This site asked a binder to cover exposed hydrophobic side chains while also satisfying the charges and backbone polar groups around them. It lay on human putative prolyl-tRNA synthetase associated domain-containing protein 1, where phenylalanines sat among glutamates, a lysine and a glycine-containing loop. All structures and binding effects here were computed, not measured.

Target sequence: MAGAELGAALEQRLGALAIHTEVVEHPEVFTVEEMMPHIQHLKGAHSKNLFLKDKKKKNYWLVTVLHDRQINLNELAKQLGVGSGNLRFADETAMLEKLKVGQGCATPLALFCDGGDVKFVLDSAFLEGGHEKVYFHPMTNAATMGLSPEDFLTFVKMTGHDPIILNFD

Starting nanobody (VHH): EVQLVESGGGLVQPGRSLTLSCAASGFTVSTSYMGWYRQAPGKQRELVAAIYRSRIYYADSVKGRFTISRDNAKNSIYLQMNSLRPEDTALYYCARSEISSYDDDRVWGQGTQVTVSS

This is the structural model for those sequences.
């Protein structure tokens, strides 16, 4: 499925839920350092997204954290009940299969594409920080979409995912 | 073992040029997100330029003066730095980034010093 078709599908689902969004277009970005100059002026919580796999159980994890978190995979594995050393970054092929997005485009907004193979972990700071907006890529790394934390949770739950809320402080 | 070795730094006068090189081993540069970063004393490390497949990124502070390039046969990237200014003084690092994680599994070289001084 082409990226434009996925973006339209996302917008239709958000519209059906009456979710208001703000979209900022920018050049394609592949790192936090590339992204932040384009979006740092937007008030709210900005994210980075890790698509991981459990080597032994063939489970996939999407982990959404504040953009400036430093993540230790072994510590995260312990919190998630994954054996030490078994949590790895998934490759692009797996991400395309499960979430329909490629490198640089990992996003919880792609969870509507998952048929139940991806577990979602959310940094509690997105919910506890008093933010009016939270920001994610909308199926493309050439744009950033903002929506309220409440609407974001509604969307995620409507995709059939219950987020695991973790404190990364 | 993944390794990145930077070279080409030195002391130069303002307005002059340098070319930095980064030789990679243990992975393929042509399919990786490769970046040049710099860190001045007392400042945070910042992304200067990056190359991934056909895409090139430049920080605003260097756009038009610096050029990143890649030589797949030598498994290397380069940074041509023209019209150097005192504020370009920094330790310059080459890094590979894992795209699906943004920068959490980044591999760094040891760095090469660039000093721009009159």
């Amino acid at each position: 499925m082409a990226g434009a078709e996925l973006g339209a599908a996302l917008e239709q689902r958000l519209g059906a839920l009456a979710i208001h969004t703000e979209v900022v277009e920018h050049p394609e970005v592949f790192t936090v350092e590339e992204m932040m100059p384009h979006i740092q002026h937007l008030k709210g919580a900005h994210s980075k997204n890790l698509f991981l796999k459990d080597k032994k159980k063939k489970n996939y994890w999407l982990v959404t954290v504040l953009h400036d978190r430093q993540i230790n995979l072994n510590e995260l594995a312990k919190q998630l009940g994954v054996g030490s050393g078994n949590l790895r970054f998934a490759d692009e092929t797996a991400m395309l299969e499960k979430l329909k997005v490629g490198q640089g485009c990992a996003t919880p907004l792609a969870l509507f594409c998952d048929g139940g193979d991806v577990k979602f972990v959310l940094d509690s700071a997105f919910l506890e920080g008093g933010h009016e907006k939270v920001y994610f890529h909308p199926m493309t790394n050439a744009a950033t979409m903002g929506l309220s934390p409440e609407d974001f949770l509604t969307f995620v739950k409507m995709t059939g995912h219950d987020p695991i809320i973790l404190n990364f402080d | 073992e993944v390794q990145l070795v930077e070279s080409g730094g030195g002391l130069v006068q303002p307005g002059r040029s340098l070319t930095l090189s980064c030789a990679a081993s243990g992975f393929t540069v042509s399919t990786s997100y490769m970046g040049w970063y710099r860190q001045a004393p007392g400042k945070q490390r910042e992304l200067v330029a990056a190359i991934y497949r056909s895409r090139i990124y430049y920080a605003d502070s260097v756009k038009g003066r610096f050029t990143i390039s890649r030589d797949n046969a030598k498994n290397s990237i380069y940074l041509q730095m023209n019209s150097l200014r005192p504020e370009d003084t920094a330790l310059y690092y080459c890094a590979r980034s894992e795209i699906s994680s943004y920068d959490d599994d980044r591999v760094w070289g040891q760095g090469t010093q660039v000093t721009v001084s009159s």

Numbering runs sequentially along each chain, not by an antibody scheme.

## Mutant 1: S100→P

With S100→P in CDR3, the nanobody ranked far higher than the start and became the running best. Serine had only grazed the target, whereas proline packed against target K48 and N49 and formed a backbone hydrogen bond with target V32. Its ring may have stiffened the loop in a useful shape, although the pose also shifted and some other contacts were lost.

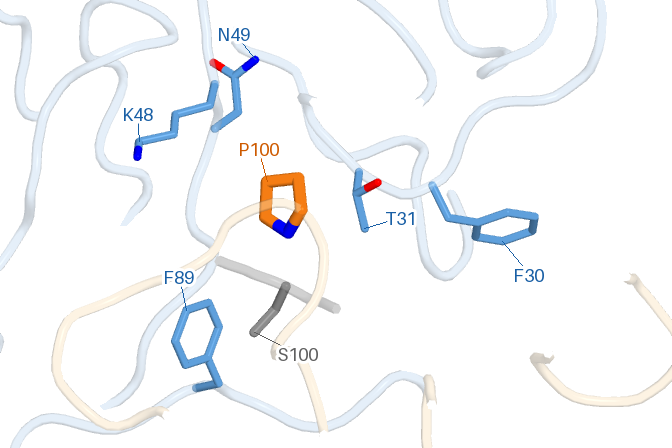
S100→P near target K48 and N49, with the old binder overlaid on the new pose, the old side chain gray, the new one orange and target residues blue. In every panel, a dashed line is a polar contact in that particular model; the text follows the consensus of the predictions, so the two can differ.

## Mutant 2: Y52→F

The predicted effect of Y52→F in CDR2 was negative. Phenylalanine kept tyrosine's packing against target F30 and also reached Q103, so the contacts did not explain the cost of removing the hydroxyl.

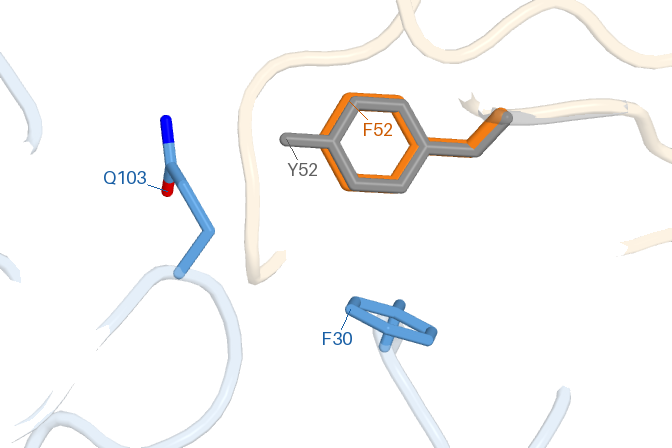
Y52→F beside target F30 and Q103.

## Mutant 3: Y33→F

Y33→F in CDR1 ranked far lower. Tyrosine had rested against target F30, T31 and E34, hydrogen-bonding to the latter two. With phenylalanine, the binder could not be placed reliably, suggesting that the hydroxyl helped anchor it.

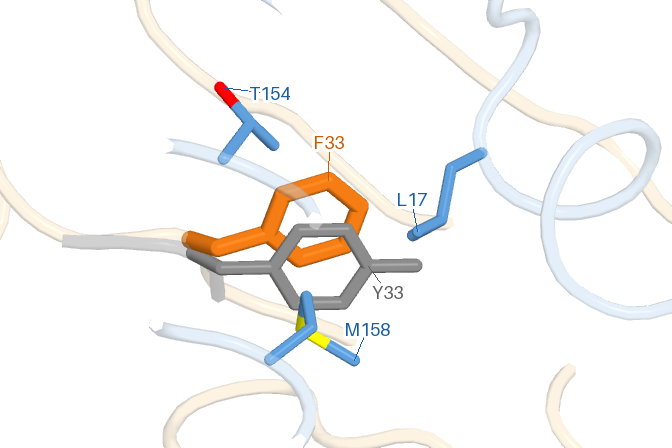
Y33→F with target L17, T154 and M158, the old binder overlaid on the new pose.

## Mutant 4: I99→N/S101→L/D103→N

The CDR3 combination I99→N/S101→L/D103→N ranked far worse. Binder residue 99 moved from target F30 to F89, while N103 made only glancing contact. Binder L101, unlike the lightly touching serine, packed against target F30, T31 and G104 and gained a backbone hydrogen bond. These contacts did not account for the drop, and no single mutation could be blamed.

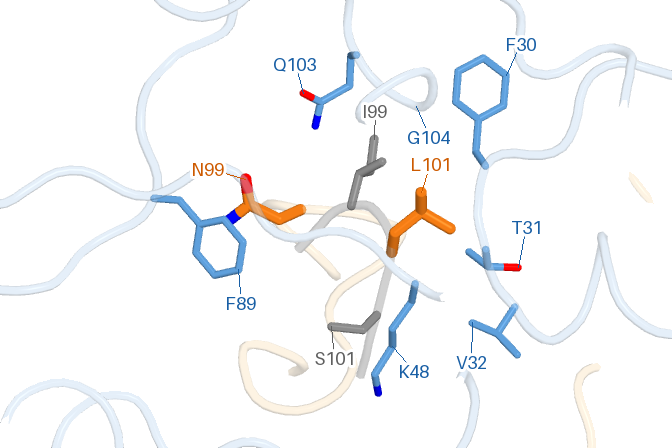
S101→L and I99→N among target F30, T31, F89 and G104.

## Mutant 5: D105→V

D105→V in CDR3 ranked lower. Aspartate had only brushed target L73, and valine did the same at target F89. The cost may have been indirect, since the pose shifted and binder R55 traded its salt bridge with target E34 for one with E28.

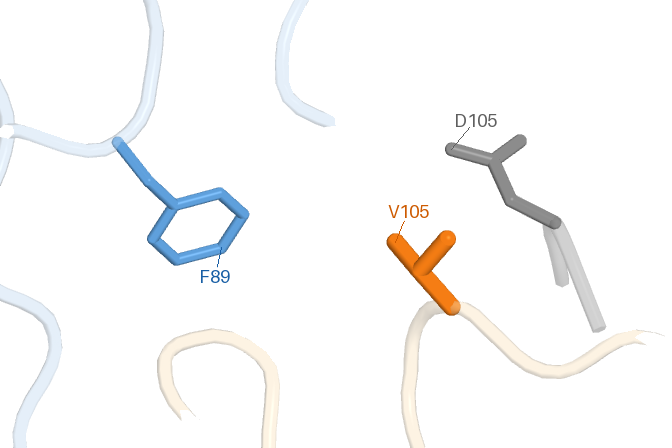
D105→V near target F89, the old binder overlaid on the new pose.

## Mutant 6: I99→A

After I99→A, the ranking was essentially unchanged, and the mutation was not kept. In a shifted pose, alanine met target F89 where isoleucine had met F30. Binder P100 took up packing against target F30, perhaps compensating for the smaller side chain.

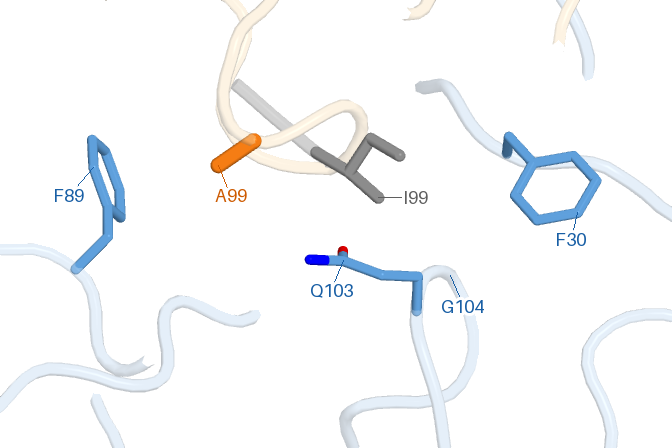
I99→A with target F30 and F89.

## Mutant 7: P100→T

P100→T had a negative predicted effect. The pose moved, and proline's contacts with target V32, K48 and N49 gave way to packing against M95 and hydrogen bonds to Q103. Binder Y33 also lost its bond to target T31. The new polar contacts apparently could not replace the geometry that proline supported.

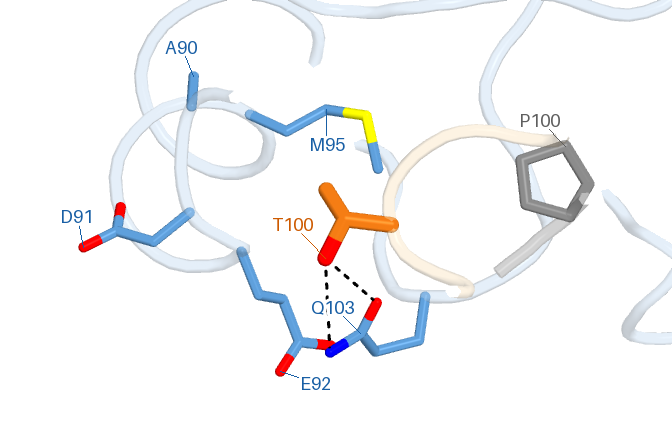
P100→T near target M95 and Q103, the old binder overlaid on the new pose.

## Mutant 8: Y33→E

The Y33→E mutant ranked far worse. No dependable binding pose emerged. Glutamate removed the ring that had lain against target F30 and, in the old pose, would have brought a negative charge near target E34. Either could have contributed.

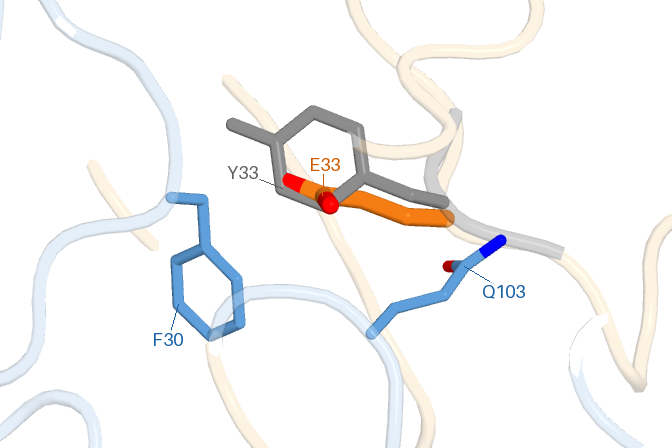
Y33→E with target F30 and Q103, the old binder overlaid on the new pose.

## Mutant 9: I99→G/P100→W/Y102→F

For I99→G/P100→W/Y102→F, the predicted effect was strongly negative. Tryptophan left proline's site for a patch including target F51, E92 and M95. Binder G99 hydrogen-bonded to target Q103, and binder F102 replaced I99 against target F30. The shifted pose broke the links from binder Y33 to target T31 and from binder R55 to target E34, so the extra packing may have come at the expense of fit elsewhere.

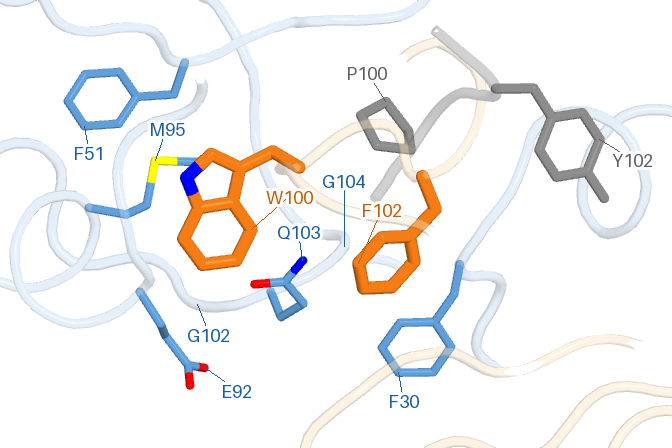
P100→W and Y102→F among target F30, F51 and M95, the old binder overlaid on the new pose.

## Mutant 10: R55→H/I99→N/Y102→G

R55→H/I99→N/Y102→G ranked higher, and all three mutations joined P100 in the running best. In CDR2, histidine kept arginine's contact with target F30 and replaced the salt bridge to E34 with packing and a hydrogen bond. Binder residue 99 moved to target F89, and G102 removed a ring that had scarcely touched the target. As the pose shifted, binder P100 reached target F30 and binder D103 formed a salt bridge with target K48. The gain could not be assigned to any one mutation.

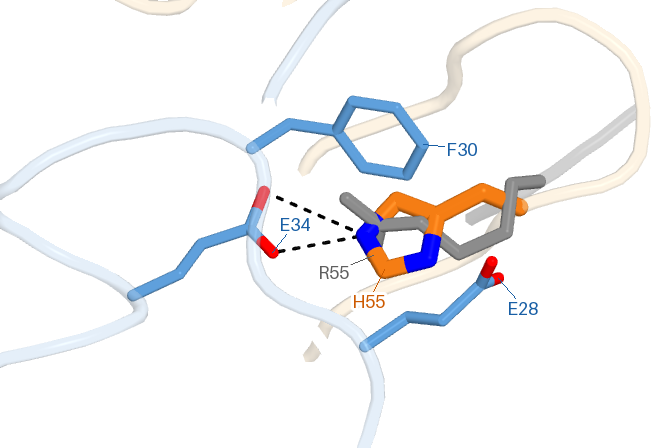
R55→H beside target E28, F30 and E34.

## Mutant 11: E98→R/N99→S/S101→D

Against the new running best, E98→R/N99→S/S101→D in CDR3 ranked worse. Arginine only skimmed target Q103, and S99 retained asparagine's packing against target F89. Binder D101 turned faint contacts into hydrogen bonds with the backbone of target G104 and A106. Nothing in these contacts identified the harmful change.

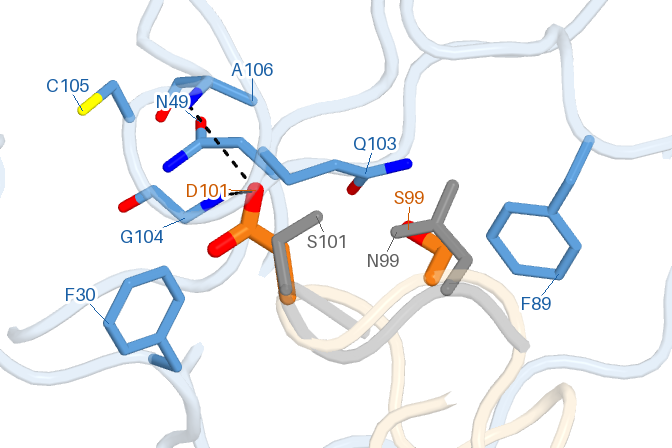
S101→D and N99→S near target F89, G104 and A106.

## Mutant 12: E98→Y

The predicted effect of E98→Y was about neutral, so E98 stayed. Glutamate had lacked a stable partner, whereas tyrosine packed against target F89. That added aromatic contact was not enough to move the ranking.

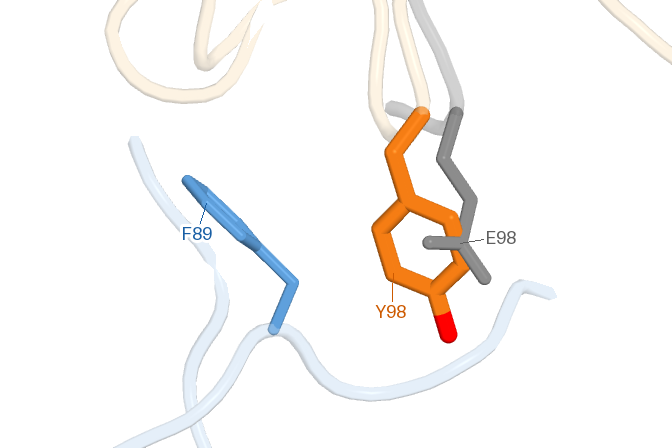
E98→Y beside target F89.

## Mutant 13: S54→G/H55→Y/P100→F

S54→G/H55→Y/P100→F ranked far lower. Binder S54 had made no lasting contact, but H55 and P100 had both lain against target F30, and the mutant could not be positioned with confidence. Larger rings or looser loops might have disrupted the fit, though these causes could not be separated.

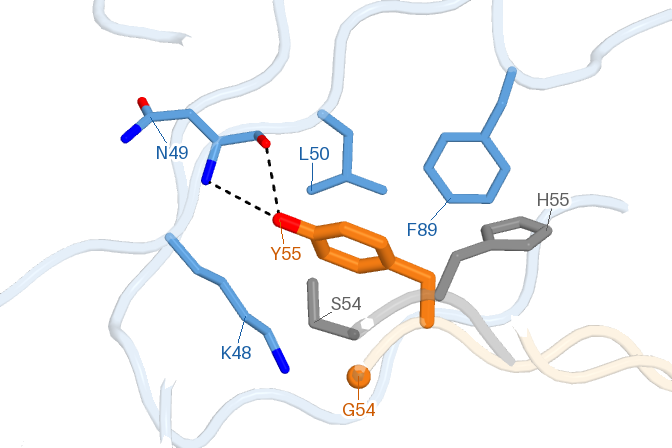
H55→Y and S54→G with target K48, N49, L50 and F89, the old binder overlaid on the new pose.

## Mutant 14: S101→E

S101→E ranked slightly better and was carried into the running best. Where serine had made only light contact, glutamate hydrogen-bonded to target Q103 and the backbone of G104 and C105. Its length probably let the carboxylate reach the loop's backbone NH groups, which are good partners for a negative charge.

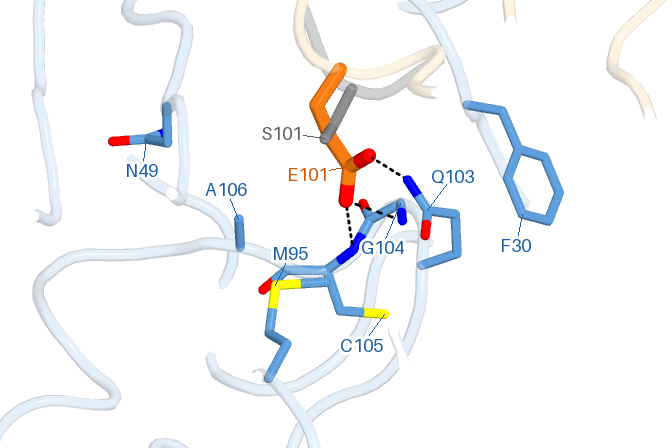
S101→E beside target Q103, G104 and C105.

## Mutant 15: Y52→K/E101→S/D105→T

Together, Y52→K/E101→S/D105→T had a large negative predicted effect. Lysine still met target F30 and Q103, and threonine, like aspartate, hardly touched target F89. Serine exchanged glutamate's loop hydrogen bonds for bonds to the backbone of target N49 and L50. Losses elsewhere may have mattered, including binder R53's salt bridge with target E92 and binder Y33's bond to target T31.

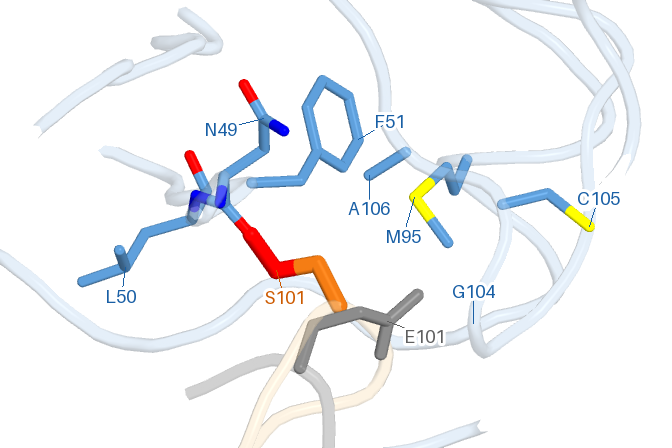
E101→S among target N49, L50, G104 and C105.

## Mutant 16: Y52→W

With Y52→W, the design ranked lower. Tryptophan covered target F30 and Q103 as tyrosine had, but its bulk may have disturbed its neighbors. Binder Y33 lost its packing against target F30 and its bond to T31, and binder E101 lost its bond to target Q103.

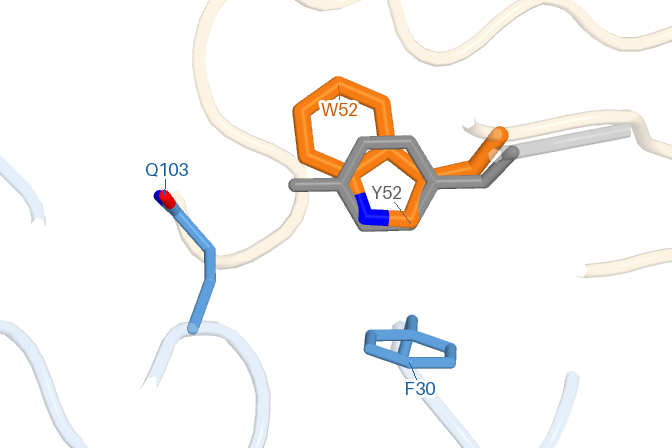
Y52→W beside target F30 and Q103.

## The overall best and its lessons

Mutant 14, carrying R55→H/I99→N/S100→P/S101→E/Y102→G, was the overall best. It ranked far higher than the start, and its interface was predicted with confidence.

Final sequence: EVQLVESGGGLVQPGRSLTLSCAASGFTVSTSYMGWYRQAPGKQRELVAAIYRSHIYYADSVKGRFTISRDNAKNSIYLQMNSLRPEDTALYYCARSENPEGDDDRVWGQGTQVTVSS

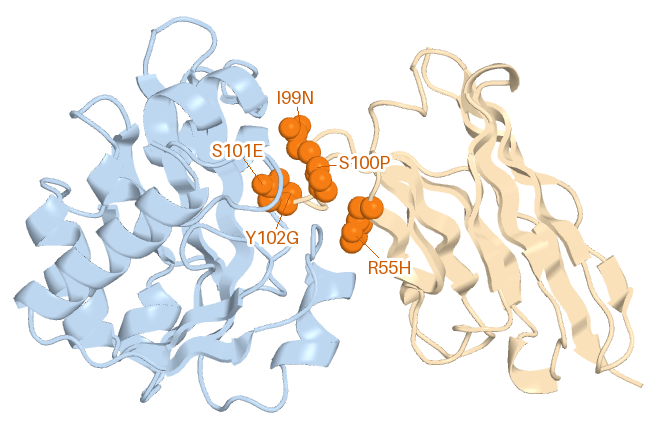
The final complex, with the target pale blue, the binder pale orange and side chains that differ from the start as orange spheres.

The predictions favored a binder that surrounded target F30 with rings and satisfied the polar groups nearby. The clearest preferences were tyrosine at binder position 33, bonding to target T31 and E34, and proline at binder position 100. Tyrosine also outranked phenylalanine and tryptophan at 52, while glutamate at 101 added a little, apparently through the target's Q103–C105 loop.

Binder H55, N99 and G102 were supported only as a group. Salt bridges completed the modelled interface, with binder R53 meeting target E92, binder R106 meeting target E33, and binder D103 and D104 meeting target K48, though none was tested alone. The predictions argued against replacing the binder's Y33 or P100, enlarging the ring at 52, putting valine at 105, or adding contacts that displaced those around target F30, T31 and E34.